# Antibody recognition of an archaeal Roadblock/LAMTOR2 domain

The antibody in this study covers a surface made of the target's N-terminal segment, a strand and the loop that follows it, and one face of a neighbouring helix. The target is a Roadblock/LAMTOR2 domain-containing protein from Archaea, and the binder is an antibody Fv. All structures and outcomes described here come from computation, and none has been checked by experiment.

Target sequence: MADFAAIESILSEIERNEGVQNCVLVSLAGSFLAGTAPKGVYVDTFASMFAVVIGSADTVAAELKEGLHSVVISTSGGKCLVVRTGRKTVLALRLPASADPGKVEAAIEKYIPRIEESL

Starting binder: VH: EVQLVESGGGLVQPGGSLRLSCAASGFTFSDYQMHWVRQATGKGLEWVSGINDYGRTKYPDSVKGRFTISRENAKNSLYLQMNSLRAGDTAVYYCARLYFDVGHGYFAMDVWGQGTTVTVSS VL: DIQMTQSPSTLSASVGDRVTITCRASQSILFYLAWYQQKPGKAPKLLIYKVNILQSGVPSRFSGSGSGTEFTLTISSLQPDDFATYYCKQGYDGYTFGQGTKVEIK

In silico complex, binder last:
């Protein structure tokens, strides 16, 4: 089974170092694996929606005959960057409105193999 | 045919321990969250524990610290170790599969076993 | 804990009647509501999830509605197979079931 203590440590590191307000790791089956949710939401139900988001985005990319890189959700309060972190998991990152999601996506690439090793 | 079959119920004294098992068949067990739900005689349903497909566990306060859910994916088996049992733990215990409908974004307990009876009495 | 309260506790009805069961949550659960049917000596059976989506194999006489804190299960024309106990369940924060509504033959 997954090493959740190791994964939580990695996600905390991302939050400290990369300007990420919260991040959650979720399986493509909708299961919450690790991380924190914004204040006022329940993490399991919040996290499961990112499996829905990435699944729909994968379908769009497949129709275009292209590979999905990431999804950006822009809201009045900020942004969420959603990326795959392996074959069966998704990382969602809550960002301030001023953030450049492309720069954050590049900055987190180094953490992805470490997350995969702990799954 | 998707099936869940509980076993391991019985009579136990207060303070005692019991281990329940649930045998799964007809689906890829390792892809699903699995849960325990109990029902005292003439009473409603109470969620007792869950374990997801990666092994993360959850418990309500009523059993936390006393009950431990686990799974053996190679054996298609779910377990509930129950310690420090009380009269209030007397119930039929069901195992349930938690299905995620990704199209609607909803977790549903879509398959249930027949239950196994635990009686805690002196 | 989010508490779920059903009404009525018991309902007497005849075949062909329209039956309505209400479920109230102690706080908003958005759309994280399901309905289960249970017959004596049997495990619960999923009927409806996400307020109004019928599980496969469930007859169209069953329907659900509501949002937030108040939800309704309706059986449009009660059939003999429908005499059972019905439970609502929230799935927003953990899982909490209502206390049940027993539908009996009049």
């Amino acid at each position: 089974m997954a090493d959740f203590a190791a994964i939580e440590s990695i996600l905390s590191e991302i939050e400290r170092n990369e300007g990420v307000q919260n991040c959650v790791l979720v399986s493509l089956a909708g299961s919450f694996l690790a991380g924190t949710a914004p204040k006022g939401v329940y993490v399991d139900t919040f996290a499961s929606m990112f499996a829905v988001v990435i699944g729909s985005a994968d379908t769009v990319a497949a129709e275009l005959k292209e590979g999905l890189h990431s999804v950006v959700i822009s809201t009045s309060g900020g942004k969420c960057l959603v990326v795959r972190t392996g074959r069966k998991t998704v990382l969602a990152l809550r960002l301030p409105a001023s953030a450049d999601p492309g720069k954050v996506e590049a900055a987190i690439e180094k953490y992805i193999p470490r997350i995969e090793e702990s799954l | 045919e998707v099936q869940l079959v509980e076993s391991g119920g019985g009579l136990v004294q207060p303070g005692g321990s019991l281990r329940l098992s649930c045998a799964a068949s007809g689906f890829t067990f390792s892809d699903y969250q699995m849960h325990w739900v109990r029902q005292a005689t003439g009473k409603g349903l109470e969620w007792v524990s869950g374990i997801n497909d990666y092994g993360r566990t959850k418990y309500p306060d009523s059993v936390k610290g006393r009950f431990t859910i686990s799974r053996e994916n190679a054996k298609n088996s779910l377990y509930l170790q129950m310690n420090s049992l009380r009269a209030g733990d007397t119930a039929v215990y069901y195992c349930a599969r938690l299905y995620f409908d990704v199209g609607h974004g909803y977790f549903a307990m879509d398959v249930w076993g027949q239950g196994t009876t635990v009686t805690v009495s002196s | 804990d989010i508490q779920m309260t059903q009404s009525p506790s018991t309902l007497s009805a005849s075949v062909g009647d329209r039956v309505t069961i209400t479920c109230r949550a102690s706080q908003s659960i958005l759309f994280y509501l399901a309905w289960y049917q249970q017959k004596p000596g049997k495990a619960p059976k999923l009927l409806i999830y996400k307020v109004n989506i019928l599980q496969s194999g469930v007859p169209s006489r069953f329907s659900g509605s509501g949002s937030g804190t108040e939800f309704t299960l309706t059986i449009s024309s009660l059939q003999p197979d429908d005499f059972a106990t019905y439970y609502c369940k929230q799935g927003y924060d953990g899982y909490t079931f209502g206390q049940g509504t027993k539908v009996e033959i009049k």

Residues are numbered sequentially along each chain, not by an antibody numbering scheme. At the start, heavy-chain CDR-H2 reaches the target's N-terminal segment, the stretch from Ser27 to Leu33, and Asp44. CDR-H3 lies across target Ala29, Gly30, Ser48 and Val52, while the light chain meets target Tyr42 and Thr45. Each candidate is made from, and compared with, the baseline: the best design so far.

## 1. Light-chain D93G

Light-chain D93G improves predicted binding. Asp93, in CDR-L3, packs against target Tyr42, whereas glycine only grazes that ring. The surroundings adjust: light-chain Gln27 loses its hydrogen bond to Tyr42, light-chain Ile2 now rests against the ring, and the backbone of light-chain Tyr92 gains a hydrogen bond to target Thr45.

Removing a carboxylate from beside an aromatic ring may spare a desolvation cost and let neighbouring residues settle closer. This candidate becomes the baseline.

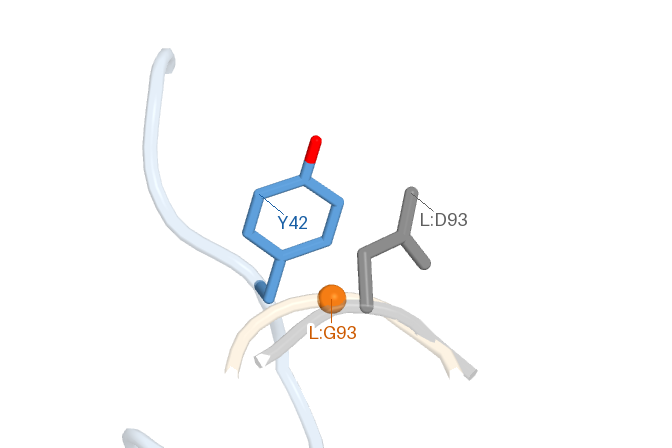
Light-chain D93G beside target Tyr42, with the old side chain in gray, the new one in orange and target residues in blue. Throughout, dashed lines are the polar contacts of just the one model drawn; only those that persist from model to model count as bonds in the text.

## 2. Heavy-chain Y54N and F100P

Heavy-chain Y54N with F100P gives a large predicted loss. In the baseline, Tyr54 of CDR-H2 packs among target Ala2, Ser27, Leu33 and Leu119 and forms a main-chain hydrogen bond with Ala2. Phe100 of CDR-H3 covers target Ala29, Gly30 and Ser48.

After the edits, the antibody sits differently on the target. Asn54 just brushes target Arg87, and Pro100 finds no lasting partner. Losing aromatic rings from separate loops plausibly undermines the original fit, although this pair cannot show what each edit costs. The baseline is kept.

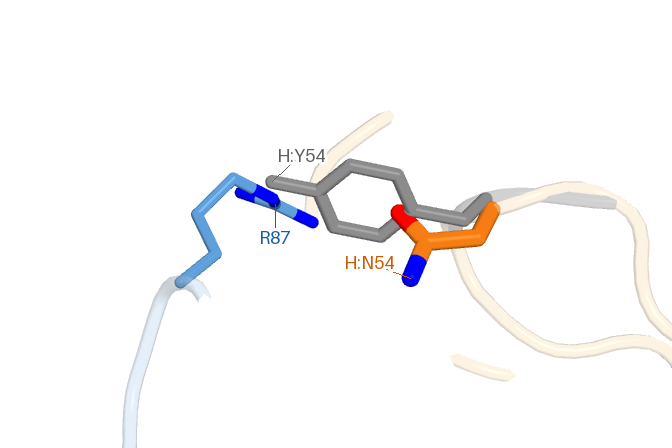
Heavy-chain Y54N with target Arg87, the old binder superimposed on the new binding arrangement.

## 3. Heavy-chain R56H and light-chain G93L

Combining heavy-chain R56H with light-chain G93L is predicted to destabilize the complex severely. Arg56, in CDR-H2, lies along target Phe4, Phe32 and Leu33 and hydrogen-bonds to the Leu33 backbone. The shorter histidine keeps only the Phe4 contact.

Leu93 packs on target Tyr42, but the light-chain Ile2 contact and Tyr92 backbone hydrogen bond gained with glycine disappear. Heavy-chain Lys58 also stops packing on target Asp44. Hydrogen bonds from heavy-chain Asp53 to target Ser27 and light-chain Gln27 to Tyr42 evidently do not compensate. Either edit could be responsible, and neither is retained.

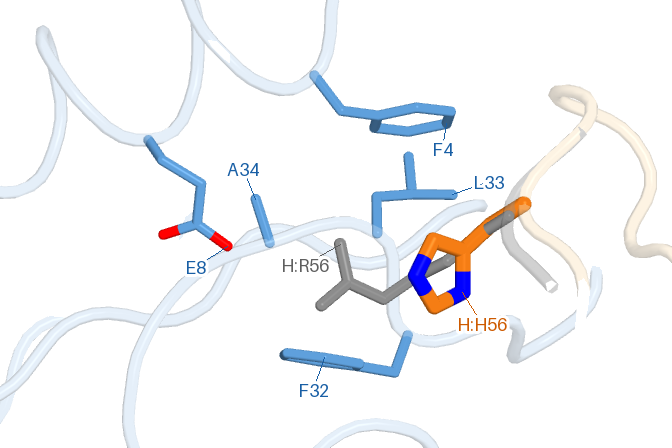
Heavy-chain R56H with target Phe4, Glu8, Phe32, Leu33 and Ala34.

## 4. Heavy-chain Y54N

With heavy-chain Y54N alone, predicted binding is sharply reduced. The antibody can no longer be placed on the target with confidence, so no contacts can be assigned to Asn54.

This edit therefore suffices for a large loss even with heavy-chain Phe100 intact. A small polar amide probably cannot fill the largely nonpolar recess bordered by target Ala2, Leu33 and Leu119. The baseline keeps Tyr54.

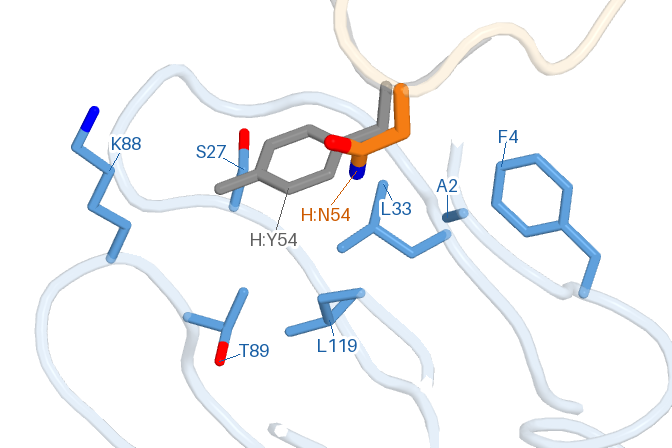
Heavy-chain Y54N, with the variant superimposed on the earlier design's arrangement, among target Ala2, Phe4, Ser27, Leu33, Lys88, Thr89 and Leu119.

## 5. Heavy-chain F107E and light-chain G93I

Heavy-chain F107E and light-chain G93I together produce a large predicted loss. Phe107, in CDR-H3, rests on target Gly30 and Ser48, small residues that leave room for a flat ring. Glutamate makes no persistent contact, perhaps because this patch offers no complementary charge.

Ile93 packs on target Tyr42 while light-chain Ile2 loses that contact, as with leucine. Heavy-chain Lys58 again loses its packing on target Asp44, although heavy-chain Asp53 gains a hydrogen bond to target Ser27 and Tyr54 reaches target Thr89. The effects of the edits cannot be separated, and both are dropped.

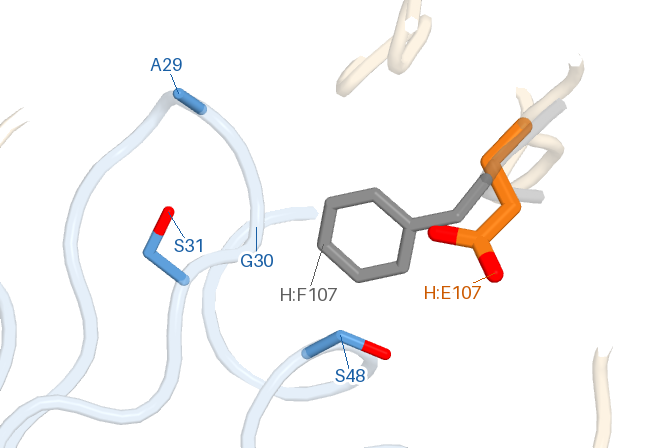
Heavy-chain F107E with target Ala29, Gly30, Ser31 and Ser48.

## 6. Heavy-chain K58R and light-chain Y32F

Heavy-chain K58R with light-chain Y32F is predicted to stabilize the complex. Arg58, in CDR-H2, preserves the salt bridge to target Asp44, though not lysine's packing against it. In CDR-L1, Phe32 keeps the contact Tyr32 makes with target Thr45 and adds one with Met49.

A ring without a hydroxyl may suit the nonpolar methionine better, and a guanidinium group pairs well with a carboxylate. Either could contribute to the gain. Both edits enter the baseline.

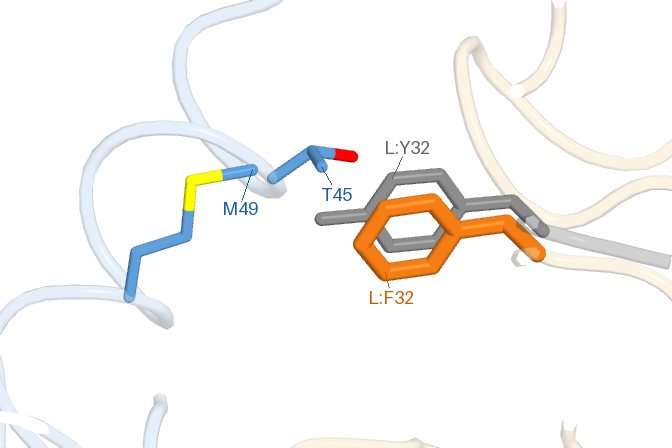
Light-chain Y32F with target Thr45 and Met49.

## 7. Heavy-chain V102G and H104Q

Predicted binding is essentially unchanged by heavy-chain V102G and H104Q, both in CDR-H3. Val102 has only glancing contact with target Leu28, Ala51 and Val52, and glycine retains just a trace with Val52. Neither histidine nor glutamine at 104 engages the target consistently.

Heavy-chain Phe100 loses its contact with target Ser48 at no evident cost. This part of the loop appears peripheral, and the baseline stands.

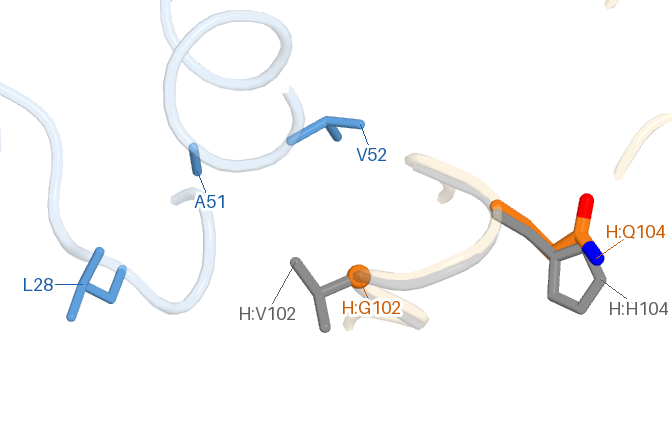
Heavy-chain V102G and H104Q with target Leu28, Ala51 and Val52.

## 8. Heavy-chain D53E and R58Y

Heavy-chain D53E with R58Y brings neither a clear predicted gain nor a loss. Asp53, in CDR-H2, hydrogen-bonds to target Ser31, and the longer glutamate reaches Ser27 as well. Tyr58 replaces the salt bridge to target Asp44 with a hydrogen bond and packing.

Both edits may be neutral, or a better fit at 53 may offset a weaker one at 58. The baseline does not change.

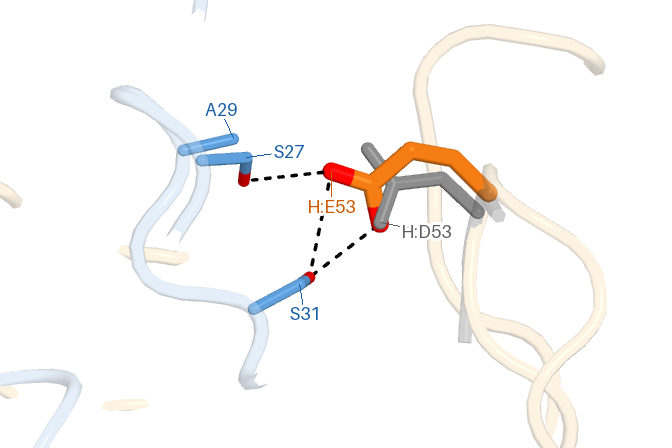
Heavy-chain D53E with target Ser27, Ala29 and Ser31.

## 9. Heavy-chain V102A and light-chain G93R

Heavy-chain V102A with light-chain G93R reduces predicted binding. Ala102 only skims target Val52, and heavy-chain Phe100 loses target Ser48, much as in candidate 7. Arg93 packs on target Tyr42, but light-chain Ile2 and Tyr92 both stop doing so.

Since similar changes around position 102 are tolerated in candidate 7, arginine is the likelier cause. Its own contact with Tyr42 seems to come at the expense of its neighbours. Neither edit is carried forward.

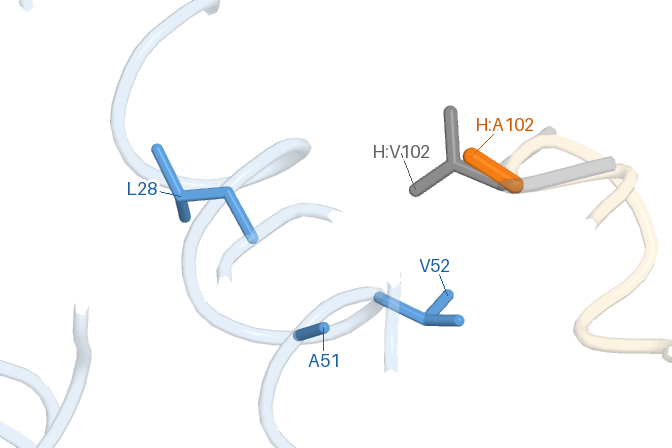
Heavy-chain V102A with target Leu28, Ala51 and Val52.

## 10. Heavy-chain Y54I and R56F

A large predicted loss follows heavy-chain Y54I and R56F. The model finds no reliable placement for the antibody, so the new contacts are unknown.

The edits remove the Tyr54 ring from its recess, along with an arginine that, in this baseline, packs on target Phe4 and Phe32, forms a salt bridge with Glu8 and hydrogen-bonds to the Leu33 backbone. Both replacements are hydrophobic, but isoleucine lacks the ring's shape and phenylalanine cannot make those polar bonds. Shape and polarity probably matter here as well as nonpolar surface. The baseline is retained.

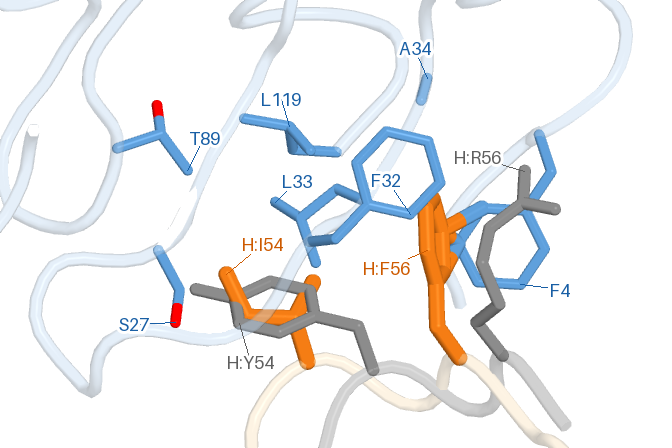
Heavy-chain Y54I and R56F with target Phe4, Ser27, Phe32, Leu33, Ala34, Thr89 and Leu119.

## 11. Heavy-chain D53Y and F107H

Heavy-chain D53Y with F107H is predicted to destabilize the complex strongly. Tyr53 gives up the hydrogen bond to target Ser31 for one to Ser27 and packs on Ala29. His107 stays on target Gly30 and hydrogen-bonds to its backbone, but loses Ser48.

Nearby, heavy-chain Asn52 no longer packs on Ser31, nor Tyr54 on Ser27. A bulky ring at 53 may crowd CDR-H2, and histidine may cover its patch less well than phenylalanine. Their shares are unresolved, and both edits are discarded.

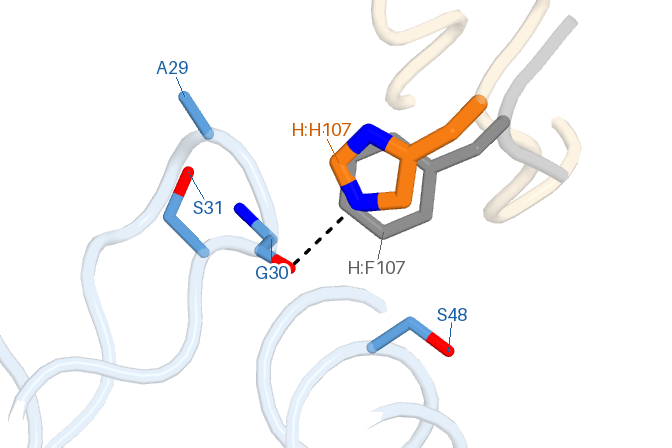
Heavy-chain F107H with target Ala29, Gly30, Ser31 and Ser48.

## 12. Heavy-chain R58I and light-chain Y92K

With heavy-chain R58I and light-chain Y92K, predicted binding is greatly reduced. Isoleucine cannot form the salt bridge and hardly reaches target Asp44. Lys92, in CDR-L3, keeps the contact with target Tyr42 and the backbone hydrogen bond to Thr45, but loses the tyrosine's packing on Thr45.

Both edits weaken contact with the same end of the target helix. Unlike the tyrosine of candidate 8, Ile58 offers Asp44 no polar partner, which may explain part of the loss. The baseline stays.

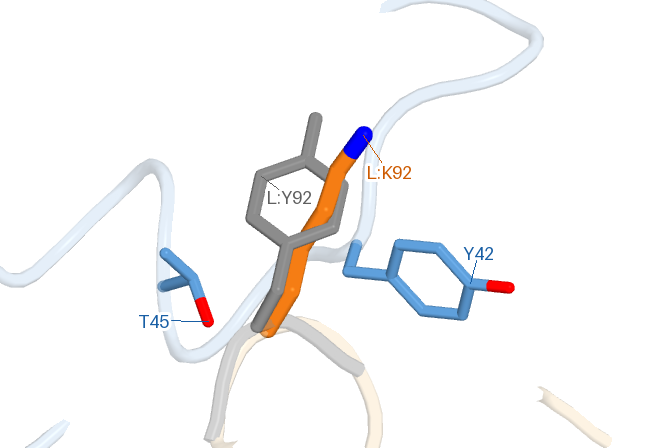
Light-chain Y92K with target Tyr42 and Thr45.

## 13. Heavy-chain G103F

Heavy-chain G103F leaves predicted binding about the same. Neither glycine nor phenylalanine at this CDR-H3 position holds a contact with the target. The added ring apparently has nothing to pack against, and the edit is not adopted.

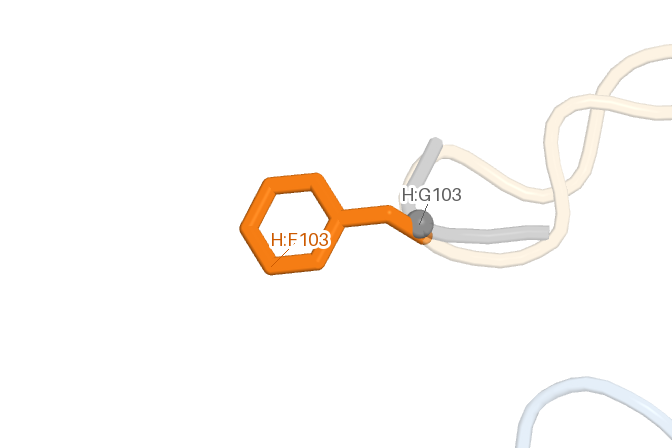
Heavy-chain G103F, with no target residue near enough to be drawn.

## 14. Heavy-chain V102G

On its own, heavy-chain V102G has no appreciable effect on predicted binding. As in candidate 7, the faint contacts with target Leu28 and Ala51 vanish, a slight one with Val52 persists, and heavy-chain Phe100 loses target Ser48.

The valine side chain thus appears dispensable, which strengthens the suspicion that light-chain Arg93 causes the loss in candidate 9. With nothing gained, the baseline keeps Val102.

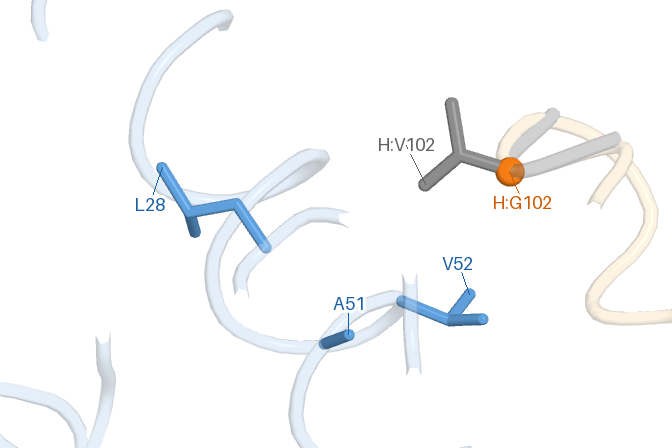
Heavy-chain V102G with target Leu28, Ala51 and Val52.

## 15. Heavy-chain D53E and light-chain G94P

Heavy-chain D53E with light-chain G94P yields a predicted gain. Glu53 again hydrogen-bonds to both target Ser27 and Ser31. Pro94, in CDR-L3, packs on target Tyr42, where glycine has no stable contact. Heavy-chain Arg56 also gains packing on target Leu33, and Arg58 on target Phe32.

Proline rings often stack well against aromatic side chains, and this one may also stiffen the loop. Neither edit is examined alone, so the credit belongs to the pair, and both join the baseline.

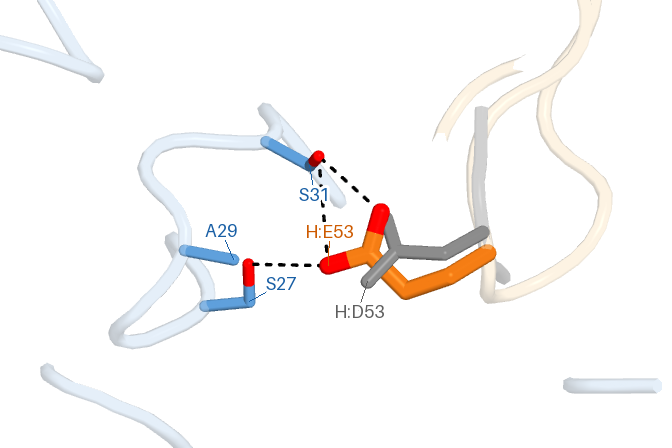
Heavy-chain D53E with target Ser27, Ala29 and Ser31.

## What the target asks of a binder

Candidate 15 is the best design overall. It carries heavy-chain D53E and K58R and light-chain Y32F, D93G and G94P. Its interface is modelled with confidence, and its predicted binding is much improved over the start.

Final binder: VH: EVQLVESGGGLVQPGGSLRLSCAASGFTFSDYQMHWVRQATGKGLEWVSGINEYGRTRYPDSVKGRFTISRENAKNSLYLQMNSLRAGDTAVYYCARLYFDVGHGYFAMDVWGQGTTVTVSS VL: DIQMTQSPSTLSASVGDRVTITCRASQSILFFLAWYQQKPGKAPKLLIYKVNILQSGVPSRFSGSGSGTEFTLTISSLQPDDFATYYCKQGYGPYTFGQGTKVEIK

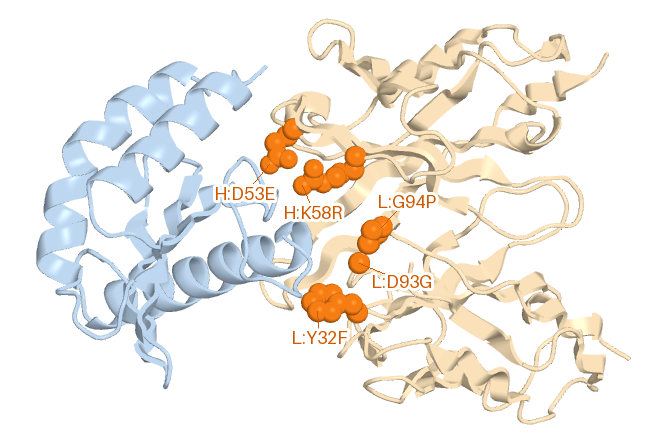
The whole final complex, with the target in pale blue, the binder in pale orange and side chains that differ from the start as orange spheres.

In CDR-H2, the predictions most clearly favor heavy-chain Tyr54, whose ring fills the recess by target Ala2, Phe4, Leu33 and Leu119. Around it they favor an acidic side chain at 53 for target Ser27 and Ser31, arginine at 56 for Glu8 and the Leu33 backbone, and a salt-bridge or hydrogen-bond partner at 58 for Asp44. Heavy-chain Gln33 and Asn52 add hydrogen bonds to target Ser31 and the Phe32 backbone, though neither is varied here.

In CDR-H3, the favored designs keep phenylalanines at heavy-chain 100 and 107 over the small residues around target Gly30 and Ser48. Positions 102 to 104 seem to contribute little. On the light chain, the preferred arrangement is Phe32 against target Thr45 and Met49, with Tyr92, Gly93 and Pro94 around target Tyr42.

The predictions argue most directly against a small polar residue at heavy-chain 54. With less certainty, because the edits come in pairs, they also disfavor replacing heavy-chain Arg56 or the rings at heavy-chain 100, 107 and light-chain 92. The same caution applies to a bulky ring at heavy-chain 53, a purely nonpolar residue at heavy-chain 58 and a large side chain at light-chain 93.